Supplementary Note: Sequence changes at a modelled antibody interface on a beta-sandwich domain

The binder covers a mixed strand-and-loop surface of the target, the LtfC/p132/Gp6 beta-sandwich domain-containing protein. The surface combines small and greasy side chains with threonines, an acidic loop and a few arginines. The binder is an antibody Fv, with a heavy (VH) and a light (VL) variable domain. All structures and outcomes described here are computed, not measured.

Target sequence: MDYTDIGAPQQRIRIWLKRGSPLRFALSPVTLPAGATVTLEAGARSFPATVTADSVSWRIEPADADLIPDRAVVRIRCMFLDDPTTVEPWLKGVVARDD
Starting binder sequence: VH: QVQLVESGPEMRKPGESLKISCKTSGYSFDRHPIAWVRQLPGKGLQWMGIISANKEFIRYHPSVQGHVTMSTDSSLTTAYLQWSSLKASDTGIYYCARLVYYSGSDNKNDSWGQGTLVTVSS VL: DIQLTQSPDSLAVSLGERATINCKSSQSLALPGFNISLLAWYQHKSGQPPKLLFFWATYRASGVSDRFSGSGSGTDFTLTIDNLQAEDVALYYCQHLYSKRFNFGQGTKLEIK

Computed backbone of the complex, before any changes:
């Protein structure tokens, strides 16, 4: 990942989806505080990441991935175990379909 | 396979000490905090507290703060709940849990120990 | 501190009918800018650990029957059980993970009428 200046816009991504295929990807290396979670929002749906010691990953099966519309807004955000829960935006983007 | 295995049932008298354990496996212990939840006789579920493996985050419910101590041993991937002086009112079932809100393993489920029955009577 | 109040405290429902359990939070559990609320539903049967039914108010946990549904956001939440079965007899709890203390509601006892 490119380093950004304080206050810079979120990095932008494009997620390509194919009908019938799972959406799989990971961000690594990533080190999170204990209790932190990462979510992928795409359209009206939210998907928690699998968090390991040094990565966050998603596998979204076709039954769910096929329901995400072309040009849906994508957000990846980290939620921290704080009082109250706090949120850090990581990535913003859009879905692209070749249909 | 995520597993939380608690130590066996305990029988004690008031004033005695006790330390119960929750051995974890199948996930990164250092990544995911352990919560303790109890059910006292005739009562509902009561959240007691949460502890991270490195003890960076420790939070007790006020009703048990100063009475119980939560701790961890990362080399054994084990969480502990401890009393220095038990009361009869501590009788109940004690659960450890890894809650889904703060877990990346199995995005659609949490994991619970089987429960430890603690009986405190004269 | 956030308090969760369930209603009713107990209910009896005939087999095959619908059971409805409400949970009200003393303050919003919704994260600003998010479409999730930090509330969970649990089923607790004697002699077993609690079983997660829903997280983020409306997201079904693995292995939970589609007869169960979770709805609501912010401060008002509902657990609904359609086509009630004998195995659904249990205590039901809501819980939040929004702030300082991750309190459960007081519980709702569900019985067969």
């Amino acid at each position: 990942m490119d380093y950004t200046d304080i206050g810079a816009p979120q990095q932008r991504i494009r997620i390509w989806l194919k009908r019938g295929s799972p959406l799989r990807f990971a961000l690594s290396p990533v080190t999170l505080p204990a209790g932190a979670t990462v979510t992928l929002e795409a359209g009206a749906r939210s998907f928690p990441a699998t968090v390991t010691a040094d990565s966050v990953s998603w596998r979204i099966e076709p039954a769910d991935a096929d329901l995400i519309p072309d040009r849906a807004v994508v957000r990846i955000r980290c939620m921290f175990l704080d009082d109250p829960t706090t949120v850090e935006p990581w990535l913003k983007g859009v879905v692209a379909r070749d249909d | 396979q995520v597993q939380l295995v608690e130590s066996g049932p305990e029988m004690r008298k008031p004033g005695e000490s006790l330390k119960i354990s929750c051995k974890t496996s199948g996930y990164s212990f250092d990544r995911h905090p352990i919560a303790w939840v109890r059910q006292l006789p005739g009562k509902g579920l009561q959240w007691m507290g949460i502890i991270s493996a490195n003890k960076e985050f420790i939070r007790y419910h006020p009703s048990v703060q100063g009475h119980v101590t939560m701790s961890t041993d990362s080399s054994l991937t084990t969480a502990y709940l401890q009393w220095s002086s038990l009361k009869a009112s501590d009788t109940g079932i004690y659960y450890c849990a890894r809650l889904v809100y703060y877990s990346g393993s199995d995005n659609k489920n949490d994991s619970w120990g089987q429960g430890t029955l603690v009986t405190v009577s004269s | 501190d956030i308090q969760l109040t369930q209603s009713p405290d107990s209910l009896a429902v005939s087999l095959g009918e619908r059971a409805t359990i409400n949970c009200k939070s003393s303050q919003s559990l919704a994260l600003p800018g998010f479409n999730i609320s930090l509330l969970a539903w649990y089923q607790h049967k004697s002699g077993q650990p609690p079983k997660l039914l829903f997280f983020w108010a409306t997201y079904r946990a693995s292995g939970v029957s589609d007869r169960f549904s979770g709805s609501g956001s912010g401060t008002d939440f509902t657990l609904t059980i359609d086509n009630l079965q004998a195995e659904d007899v249990a205590l039901y709890y809501c819980q939040h993970l929004y702030s300082k203390r991750f309190n459960f509601g007081q519980g709702t006892k569900l019985e067969i009428k």

Residues are numbered sequentially along each chain, not by an antibody scheme. In the starting model, VH Arg31 and Pro33 sit along target residues Leu32 to Gly35 and Thr52 to Ala53, while VH Phe57 and Tyr102 pack against target Leu81. VL Leu31, Phe34 and Leu38 cover target Arg77, Met79, Thr85 and Val87. VL Trp56 and Tyr59 rest near target Thr39, Ser46 and Pro48, and VL Tyr98 to Lys100 follow the target loop from Asp83 to Thr85. The starting binder is the first baseline; each trial is compared with the baseline current at that point.

1. Trial 1 makes the change G104S in CDR-H3 of VH. Gly104 lies lightly against target Ala49, Thr50 and Val51. By the model's reckoning, the G104S variant is a weaker binder than the baseline, which stays in place. Ser104 has no dependable position in the model. Possibly there is little room for a side chain where glycine has none.

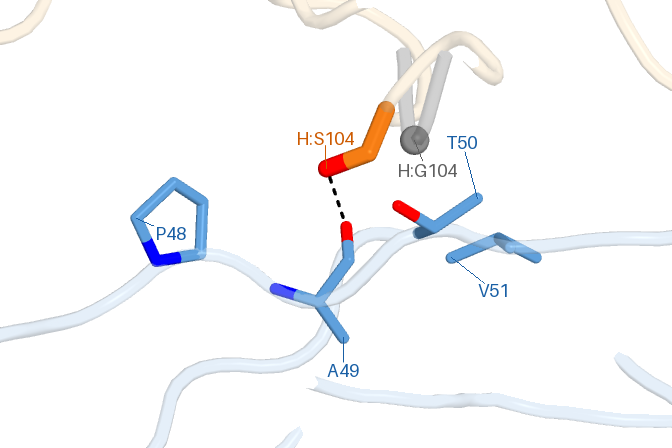
Close-up of VH G104S, with the old side chain in gray, the new one in orange and target Pro48, Ala49, Thr50 and Val51 in blue. These views use one predicted model apiece and draw its polar contacts as dashes; the text goes by what most predictions agree on, which may be fewer bonds.

2. Trial 2 combines two VH changes, P33I in CDR-H1 and G104N in CDR-H3. Pro33 packs on target Ala34 and Gly35; Gly104 lies lightly along Ala49 to Val51. The modelled complex suggests that the pair loosens binding to the target, and the baseline is kept. Neither new side chain is placed reliably. Added bulk at either site may be the cause, but the pair cannot say which change matters.

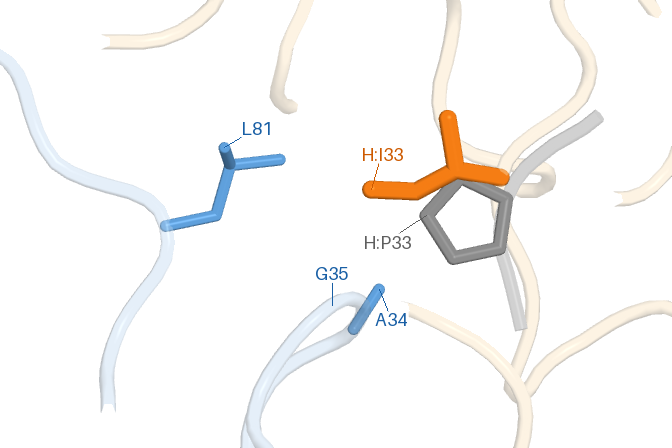
Close-up of VH P33I beside target Ala34, Gly35 and Leu81.

3. Trial 3 makes the change Y59N in CDR-L2 of VL, where Tyr59 packs on target Ser46. The substitution is predicted to be neutral with respect to affinity for the target, and it is not carried forward. Asn59 keeps only a light touch on Ser46, while VL Phe55 now packs on target Pro48. That new greasy contact may offset the loss of the tyrosine ring.

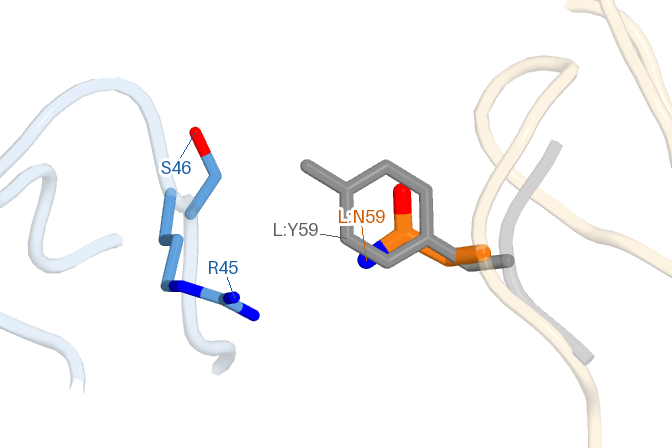
Close-up of VL Y59N beside target Arg45 and Ser46.

4. Trial 4 makes the change Y102L in CDR-H3 of VH, where Tyr102 packs on target Leu81. Computationally, the binder carrying Y102L binds unfavorably compared with the baseline, so Tyr102 remains. The model does not settle where Leu102 sits. Leucine is also hydrophobic, so a loss of greasy character does not account for the result, and the contacts offer no clear reason.

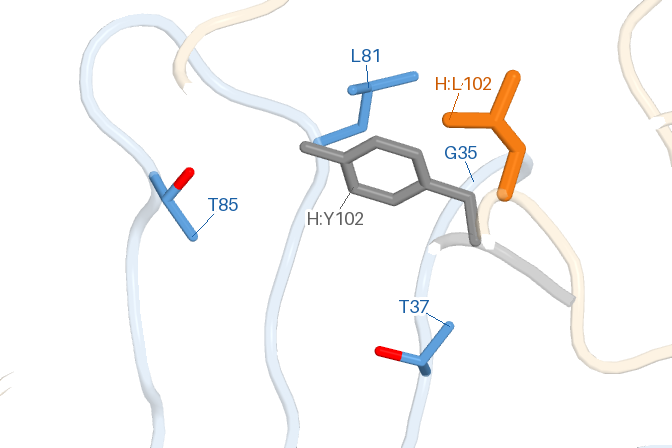
Close-up of VH Y102L beside target Gly35, Thr37, Leu81 and Thr85.

5. Trial 5 makes the change D106P in CDR-H3 of VH. Asp106 has no steady contact with the target. In the predictions, D106P seems to help binding, and the variant becomes the new baseline. Pro106 does not contact the target either. Elsewhere, the VH His32 side chain gains a hydrogen bond to the backbone of target Val51, while VH Arg31 no longer packs on Leu32 and VH Tyr102 no longer packs on Leu81. Proline is rigid, so an indirect effect through the loop's shape is plausible.

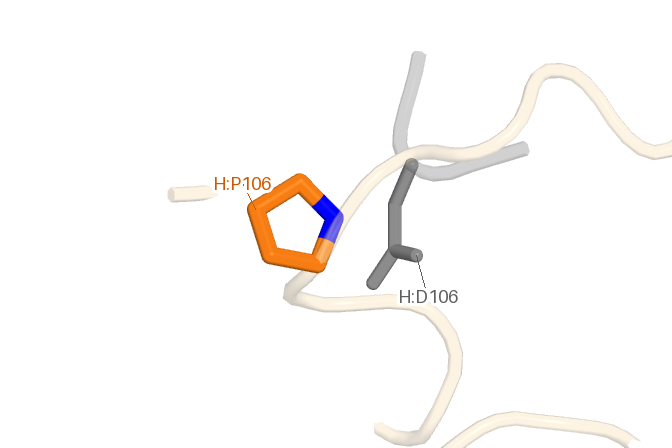
Close-up of VH D106P, with the old binder laid onto the new pose and no target residue close enough to be drawn.

6. Trial 6 combines two VH changes, S28K in CDR-H1 and R59V in CDR-H2. Ser28 packs on target Thr52, and Arg59 comes lightly near target Asp83. The double variant behaves in the model as a severely compromised binder, and the baseline holds. Neither Lys28 nor Val59 settles into a clear position. Losing a positive charge near acidic Asp83 could contribute, but the two changes are not separated.

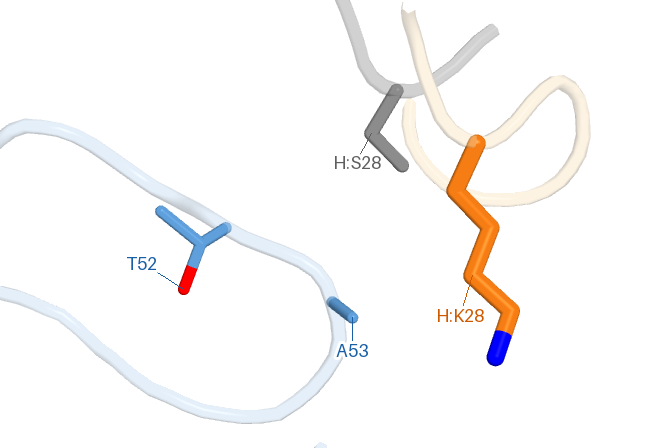
Close-up of VH S28K beside target Thr52 and Ala53.

7. Trial 7 makes the change Y102R in CDR-H3 of VH. In the current baseline, Tyr102 only grazes target Pro48. By the model's reckoning, the Y102R variant is a weaker binder than the baseline, and it is set aside. Arg102 packs on target Leu81 and Thr85, hydrogen-bonds with Thr85, and makes a hydrogen bond to Thr37 through its own backbone. Meanwhile, VL Leu38 loses its packing on Thr85, and VL Tyr98 loses its packing on Pro84 and a backbone-to-backbone hydrogen bond with Thr85. The large, charged arginine may gain its contacts at the light chain's expense.

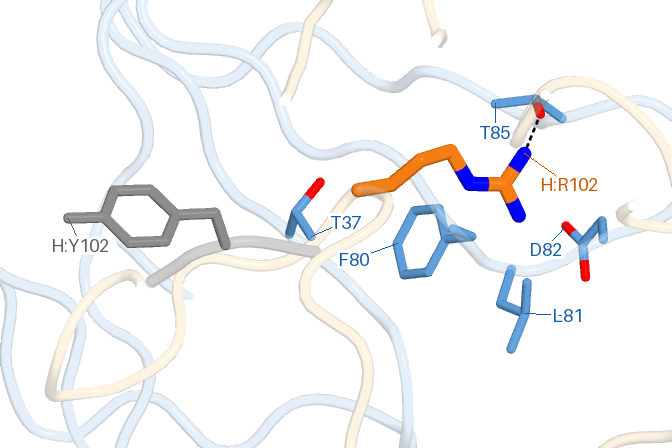
Close-up of VH Y102R, with the old binder laid onto the new pose, beside target Thr37, Phe80, Leu81, Asp82 and Thr85.

8. Trial 8 combines two VH changes, S28N in CDR-H1 and L99M in CDR-H3. Ser28 packs on target Thr52, and Leu99 packs on target Leu81. The modelled complex suggests that the pair greatly loosens binding to the target; the baseline is unchanged. Asn28 lies lightly by Ala53, and Met99 finds no steady contact. VH Arg31 exchanges its hydrogen bond to the Ala53 backbone for one to the Pro33 backbone and packs on Leu32. VH His32 loses its bond to the Val51 backbone, and VL Tyr59 its packing on Ser46. The lost greasy contact at Leu99 may matter, though the changes are tested only together.

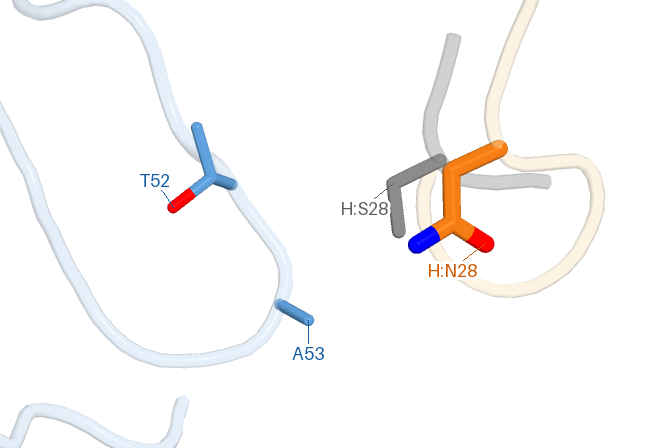
Close-up of VH S28N beside target Thr52 and Ala53.

9. Trial 9 combines two changes in CDR-L1 of VL, L31Y and L38S. Leu31 packs on target Met79 and Thr85, and Leu38 on Thr85. The double substitution is predicted to reduce affinity for the target by a large margin, and both leucines stay. Neither new residue has a reliable position. Small, polar serine is a poor substitute for leucine's greasy surface, but the share owed to each change is unknown.

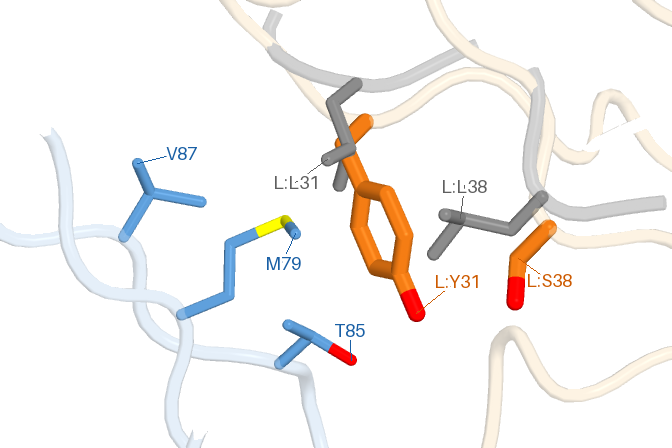
Close-up of VL L31Y and L38S beside target Met79, Thr85 and Val87.

10. Trial 10 makes the change L31M in CDR-L1 of VL, where Leu31 packs on target Met79 and Thr85. Computationally, the binder carrying L31M binds unfavorably compared with the baseline, which remains as it is. Met31 nevertheless packs on the same two residues, and VL Ile36 gains packing on Met79. The contacts do not explain the prediction.

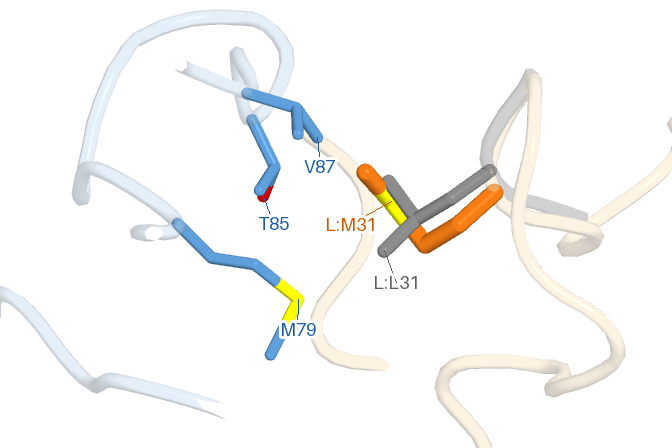
Close-up of VL L31M beside target Met79, Thr85 and Val87.

11. Trial 11 makes the change F34M in CDR-L1 of VL, where Phe34 packs on target Arg77, Met79 and Val87. In the predictions, F34M seems to help binding, and Met34 is carried into the new baseline. Met34 keeps all three contacts and adds packing on target Thr39. Methionine is hydrophobic but more flexible than phenylalanine, which may let it follow this surface better.

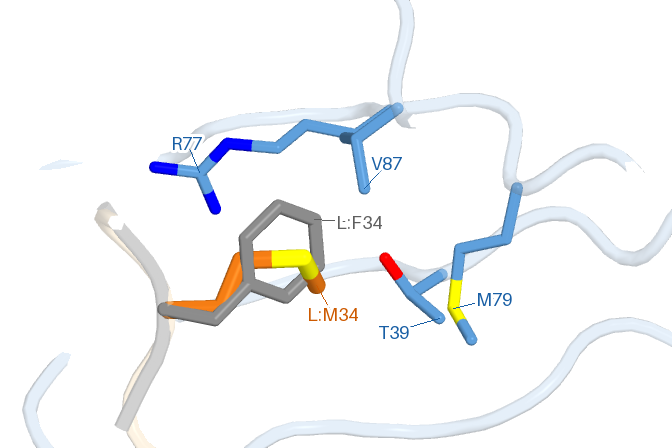
Close-up of VL F34M beside target Thr39, Arg77, Met79 and Val87.

12. Trial 12 combines R31W in CDR-H1 of VH with Y98P in CDR-L3 of VL. The Arg31 side chain hydrogen-bonds to the backbones of target Leu32 and Ala53 and packs on Val51 and Ala53; its backbone pairs with Gly35. Tyr98 packs on target Pro84 and makes backbone hydrogen bonds to Thr85. The double variant behaves in the model as a severely compromised binder, and the baseline stands. Trp31 keeps the Gly35 pairing and the Ala53 packing but not the side-chain hydrogen bonds, and Pro98 has no steady contact. VH Ser28, VH His32 and VL Leu38 also lose contacts, with Thr52, Val51 and Thr85 respectively. Lost hydrogen bonding on both chains is a plausible cause, with the shares unresolved.

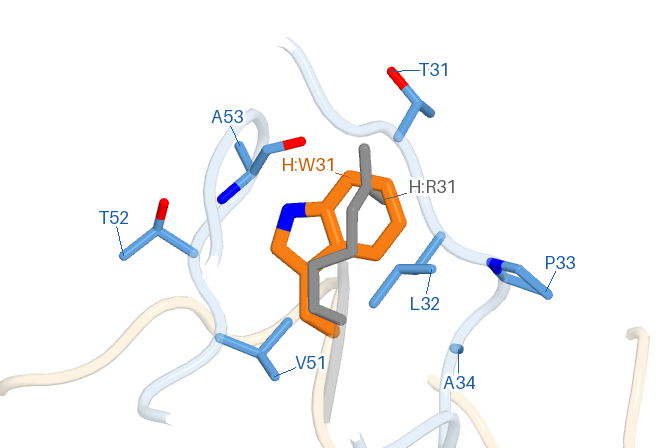
Close-up of VH R31W beside target Thr31, Leu32, Pro33, Ala34, Val51, Thr52 and Ala53.

13. Trial 13 combines two VH changes, H32Y in CDR-H1 and F57L in CDR-H2. The His32 side chain hydrogen-bonds to the backbone of target Val51, and Phe57 packs on target Leu81. By the model's reckoning, the double variant is as good a binder as the baseline, which is retained. Tyr32 keeps the hydrogen bond and also packs on Val51; Leu57 still packs on Leu81. Both replacements preserve the essential chemistry, which fits the even result.

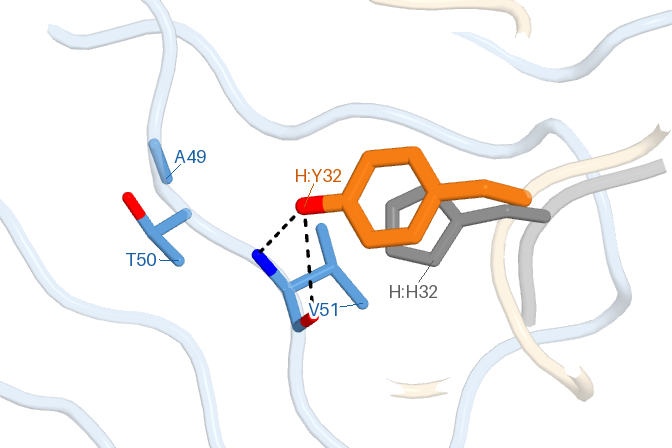
Close-up of VH H32Y beside target Ala49, Thr50 and Val51.

14. Trial 14 makes the change Y101P in CDR-H3 of VH, where Tyr101 only grazes target Thr37. The modelled complex suggests that Y101P does not change binding to the target, and Tyr101 is kept. Pro101 lies lightly by Thr37 and Met79, and VH Phe57 gains packing on Ala34. With so little contact to lose, a small effect is unsurprising.

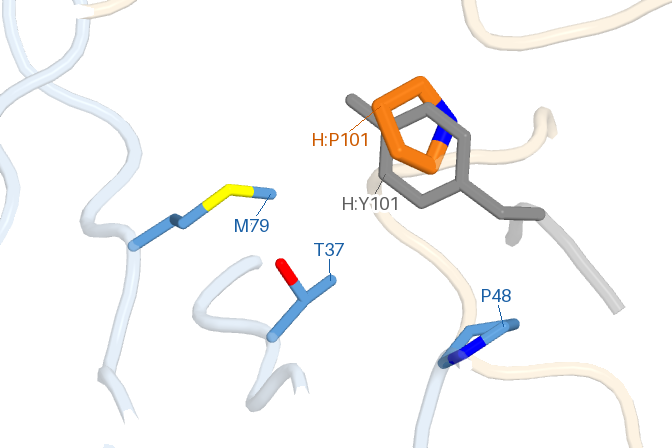
Close-up of VH Y101P beside target Thr37, Pro48 and Met79.

15. Trial 15 makes the change L31P in CDR-L1 of VL, where Leu31 packs on target Met79, Thr85 and Val87. The substitution is predicted to be neutral with respect to affinity for the target, and it is not adopted. Pro31 touches the same three residues only lightly, but VL Leu38 now packs on Met79 and VL Tyr98 on Thr85. These neighbouring contacts may compensate.

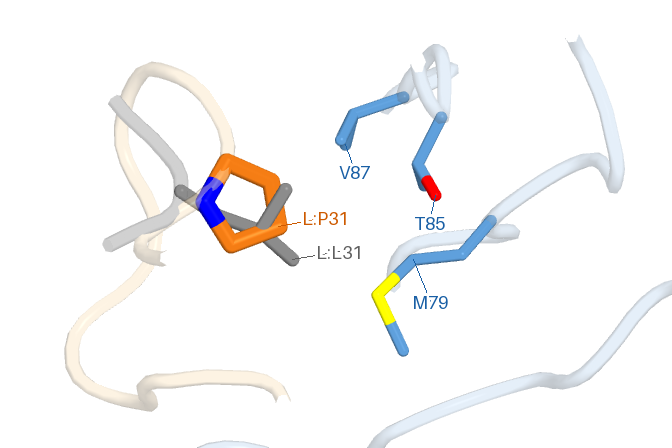
Close-up of VL L31P beside target Met79, Thr85 and Val87.

16. Trial 16 makes the change P33I in CDR-H1 of VH, this time alone. Pro33 packs on target Ala34 and Gly35. Computationally, the binder carrying P33I binds unfavorably compared with the baseline, so Pro33 stays. Ile33 packs on Leu81 instead. VL Tyr98 gains packing on Thr85, and VL Ser99 gains packing on Asp83 and a backbone hydrogen bond to Thr85. In exchange, VH Arg31 loses its hydrogen bond to the Leu32 backbone, VH His32 its bond to the Val51 backbone, and VL Leu38 its packing on Thr85. Bulkier isoleucine may disturb the neighbouring heavy-chain contacts.

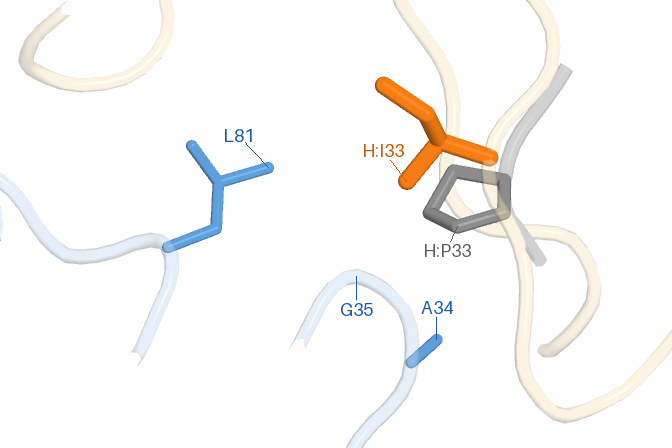
Close-up of VH P33I beside target Ala34, Gly35 and Leu81.

17. Trial 17 combines Y102T in CDR-H3 of VH with G33D in CDR-L1 of VL. Tyr102 packs on target Pro48, and Gly33 makes a hydrogen bond to target Arg77 through its backbone. In the predictions, the pair seems to help binding, and both changes enter the new baseline. Thr102 packs on Gly35 and Thr37, while Asp33 keeps the backbone hydrogen bond. Aspartate's negative charge may also suit the neighbourhood of positive Arg77, but neither change is tested alone.

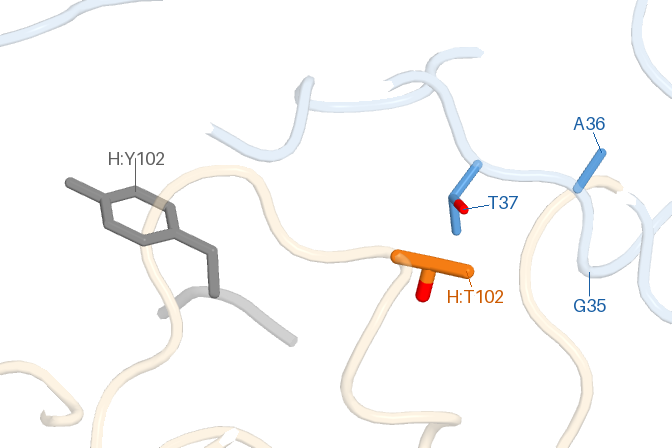
Close-up of VH Y102T, with the old binder laid onto the new pose, beside target Gly35, Ala36 and Thr37.

18. Trial 18 makes the change M34Y in CDR-L1 of VL, where Met34 packs on target Thr39, Arg77, Met79 and Val87. The M34Y variant behaves in the model as a compromised binder, and Met34 stays. Tyr34 packs on Arg77, Met79 and Val87 and hydrogen-bonds with Thr39. That polar contact does not appear to repay the exchange of flexible methionine for a rigid ring.

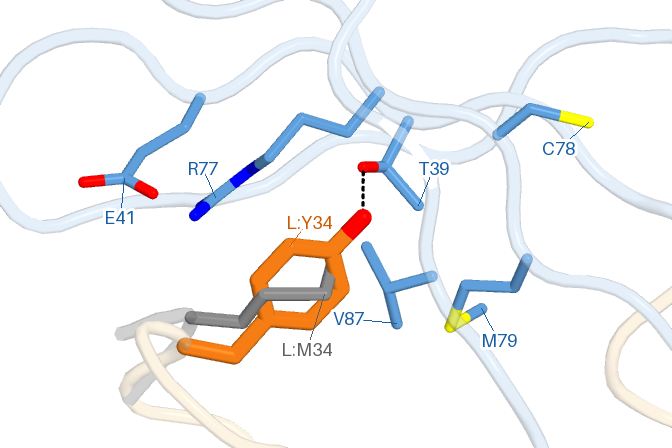
Close-up of VL M34Y beside target Thr39, Glu41, Arg77, Cys78, Met79 and Val87.

The overall best design is the one from trial 17. It carries D106P and Y102T in VH and F34M and G33D in VL, and its predicted binding is far better than that of the starting binder.

Final binder sequence: VH: QVQLVESGPEMRKPGESLKISCKTSGYSFDRHPIAWVRQLPGKGLQWMGIISANKEFIRYHPSVQGHVTMSTDSSLTTAYLQWSSLKASDTGIYYCARLVYTSGSPNKNDSWGQGTLVTVSS VL: DIQLTQSPDSLAVSLGERATINCKSSQSLALPDMNISLLAWYQHKSGQPPKLLFFWATYRASGVSDRFSGSGSGTDFTLTIDNLQAEDVALYYCQHLYSKRFNFGQGTKLEIK

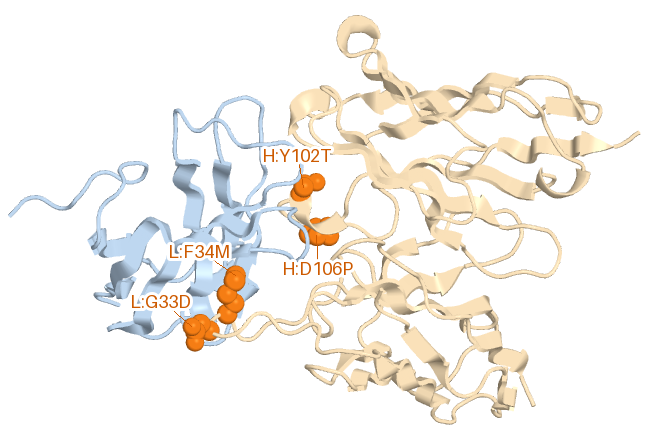
The whole final complex, with the target in pale blue, the binder in pale orange and the side chains that differ from the start as orange spheres.

What the target wants from a binder

On the heavy chain, the predictions favor Arg31 for hydrogen bonds to the target's Leu32 and Ala53 backbones, and a hydrogen-bonding residue, histidine or tyrosine, at position 32 for the Val51 backbone. They favor compact Pro33 against Ala34 and Gly35, and no side chain at position 104. Position 57 needs a greasy residue against Leu81, and leucine appears to serve as well as phenylalanine. Leu99 also packs there. Ser28, Arg59 and Leu99 look worth keeping, though they are altered only in losing pairs. At position 102, leucine and arginine fare worse than tyrosine, while threonine appears only in a winning pair. Proline at 106 is favored without touching the target.

On the light chain, position 34 favors flexible, hydrophobic methionine over either aromatic ring tried. Position 31 tolerates proline but not methionine, which contacts alone do not explain. Asp33 near Arg77 is promising but unproven on its own. Leu38 supplies greasy contact to Thr85, and Tyr98 anchors the Pro84–Thr85 loop; each is altered only alongside another change. Position 59 is more forgiving.

The predictions therefore advise against added bulk at VH 33 and 104, and against arginine at VH 102. They also urge caution before giving up the hydrogen bonds to the target's backbone. More contacts do not guarantee a better prediction: several losing variants gain some.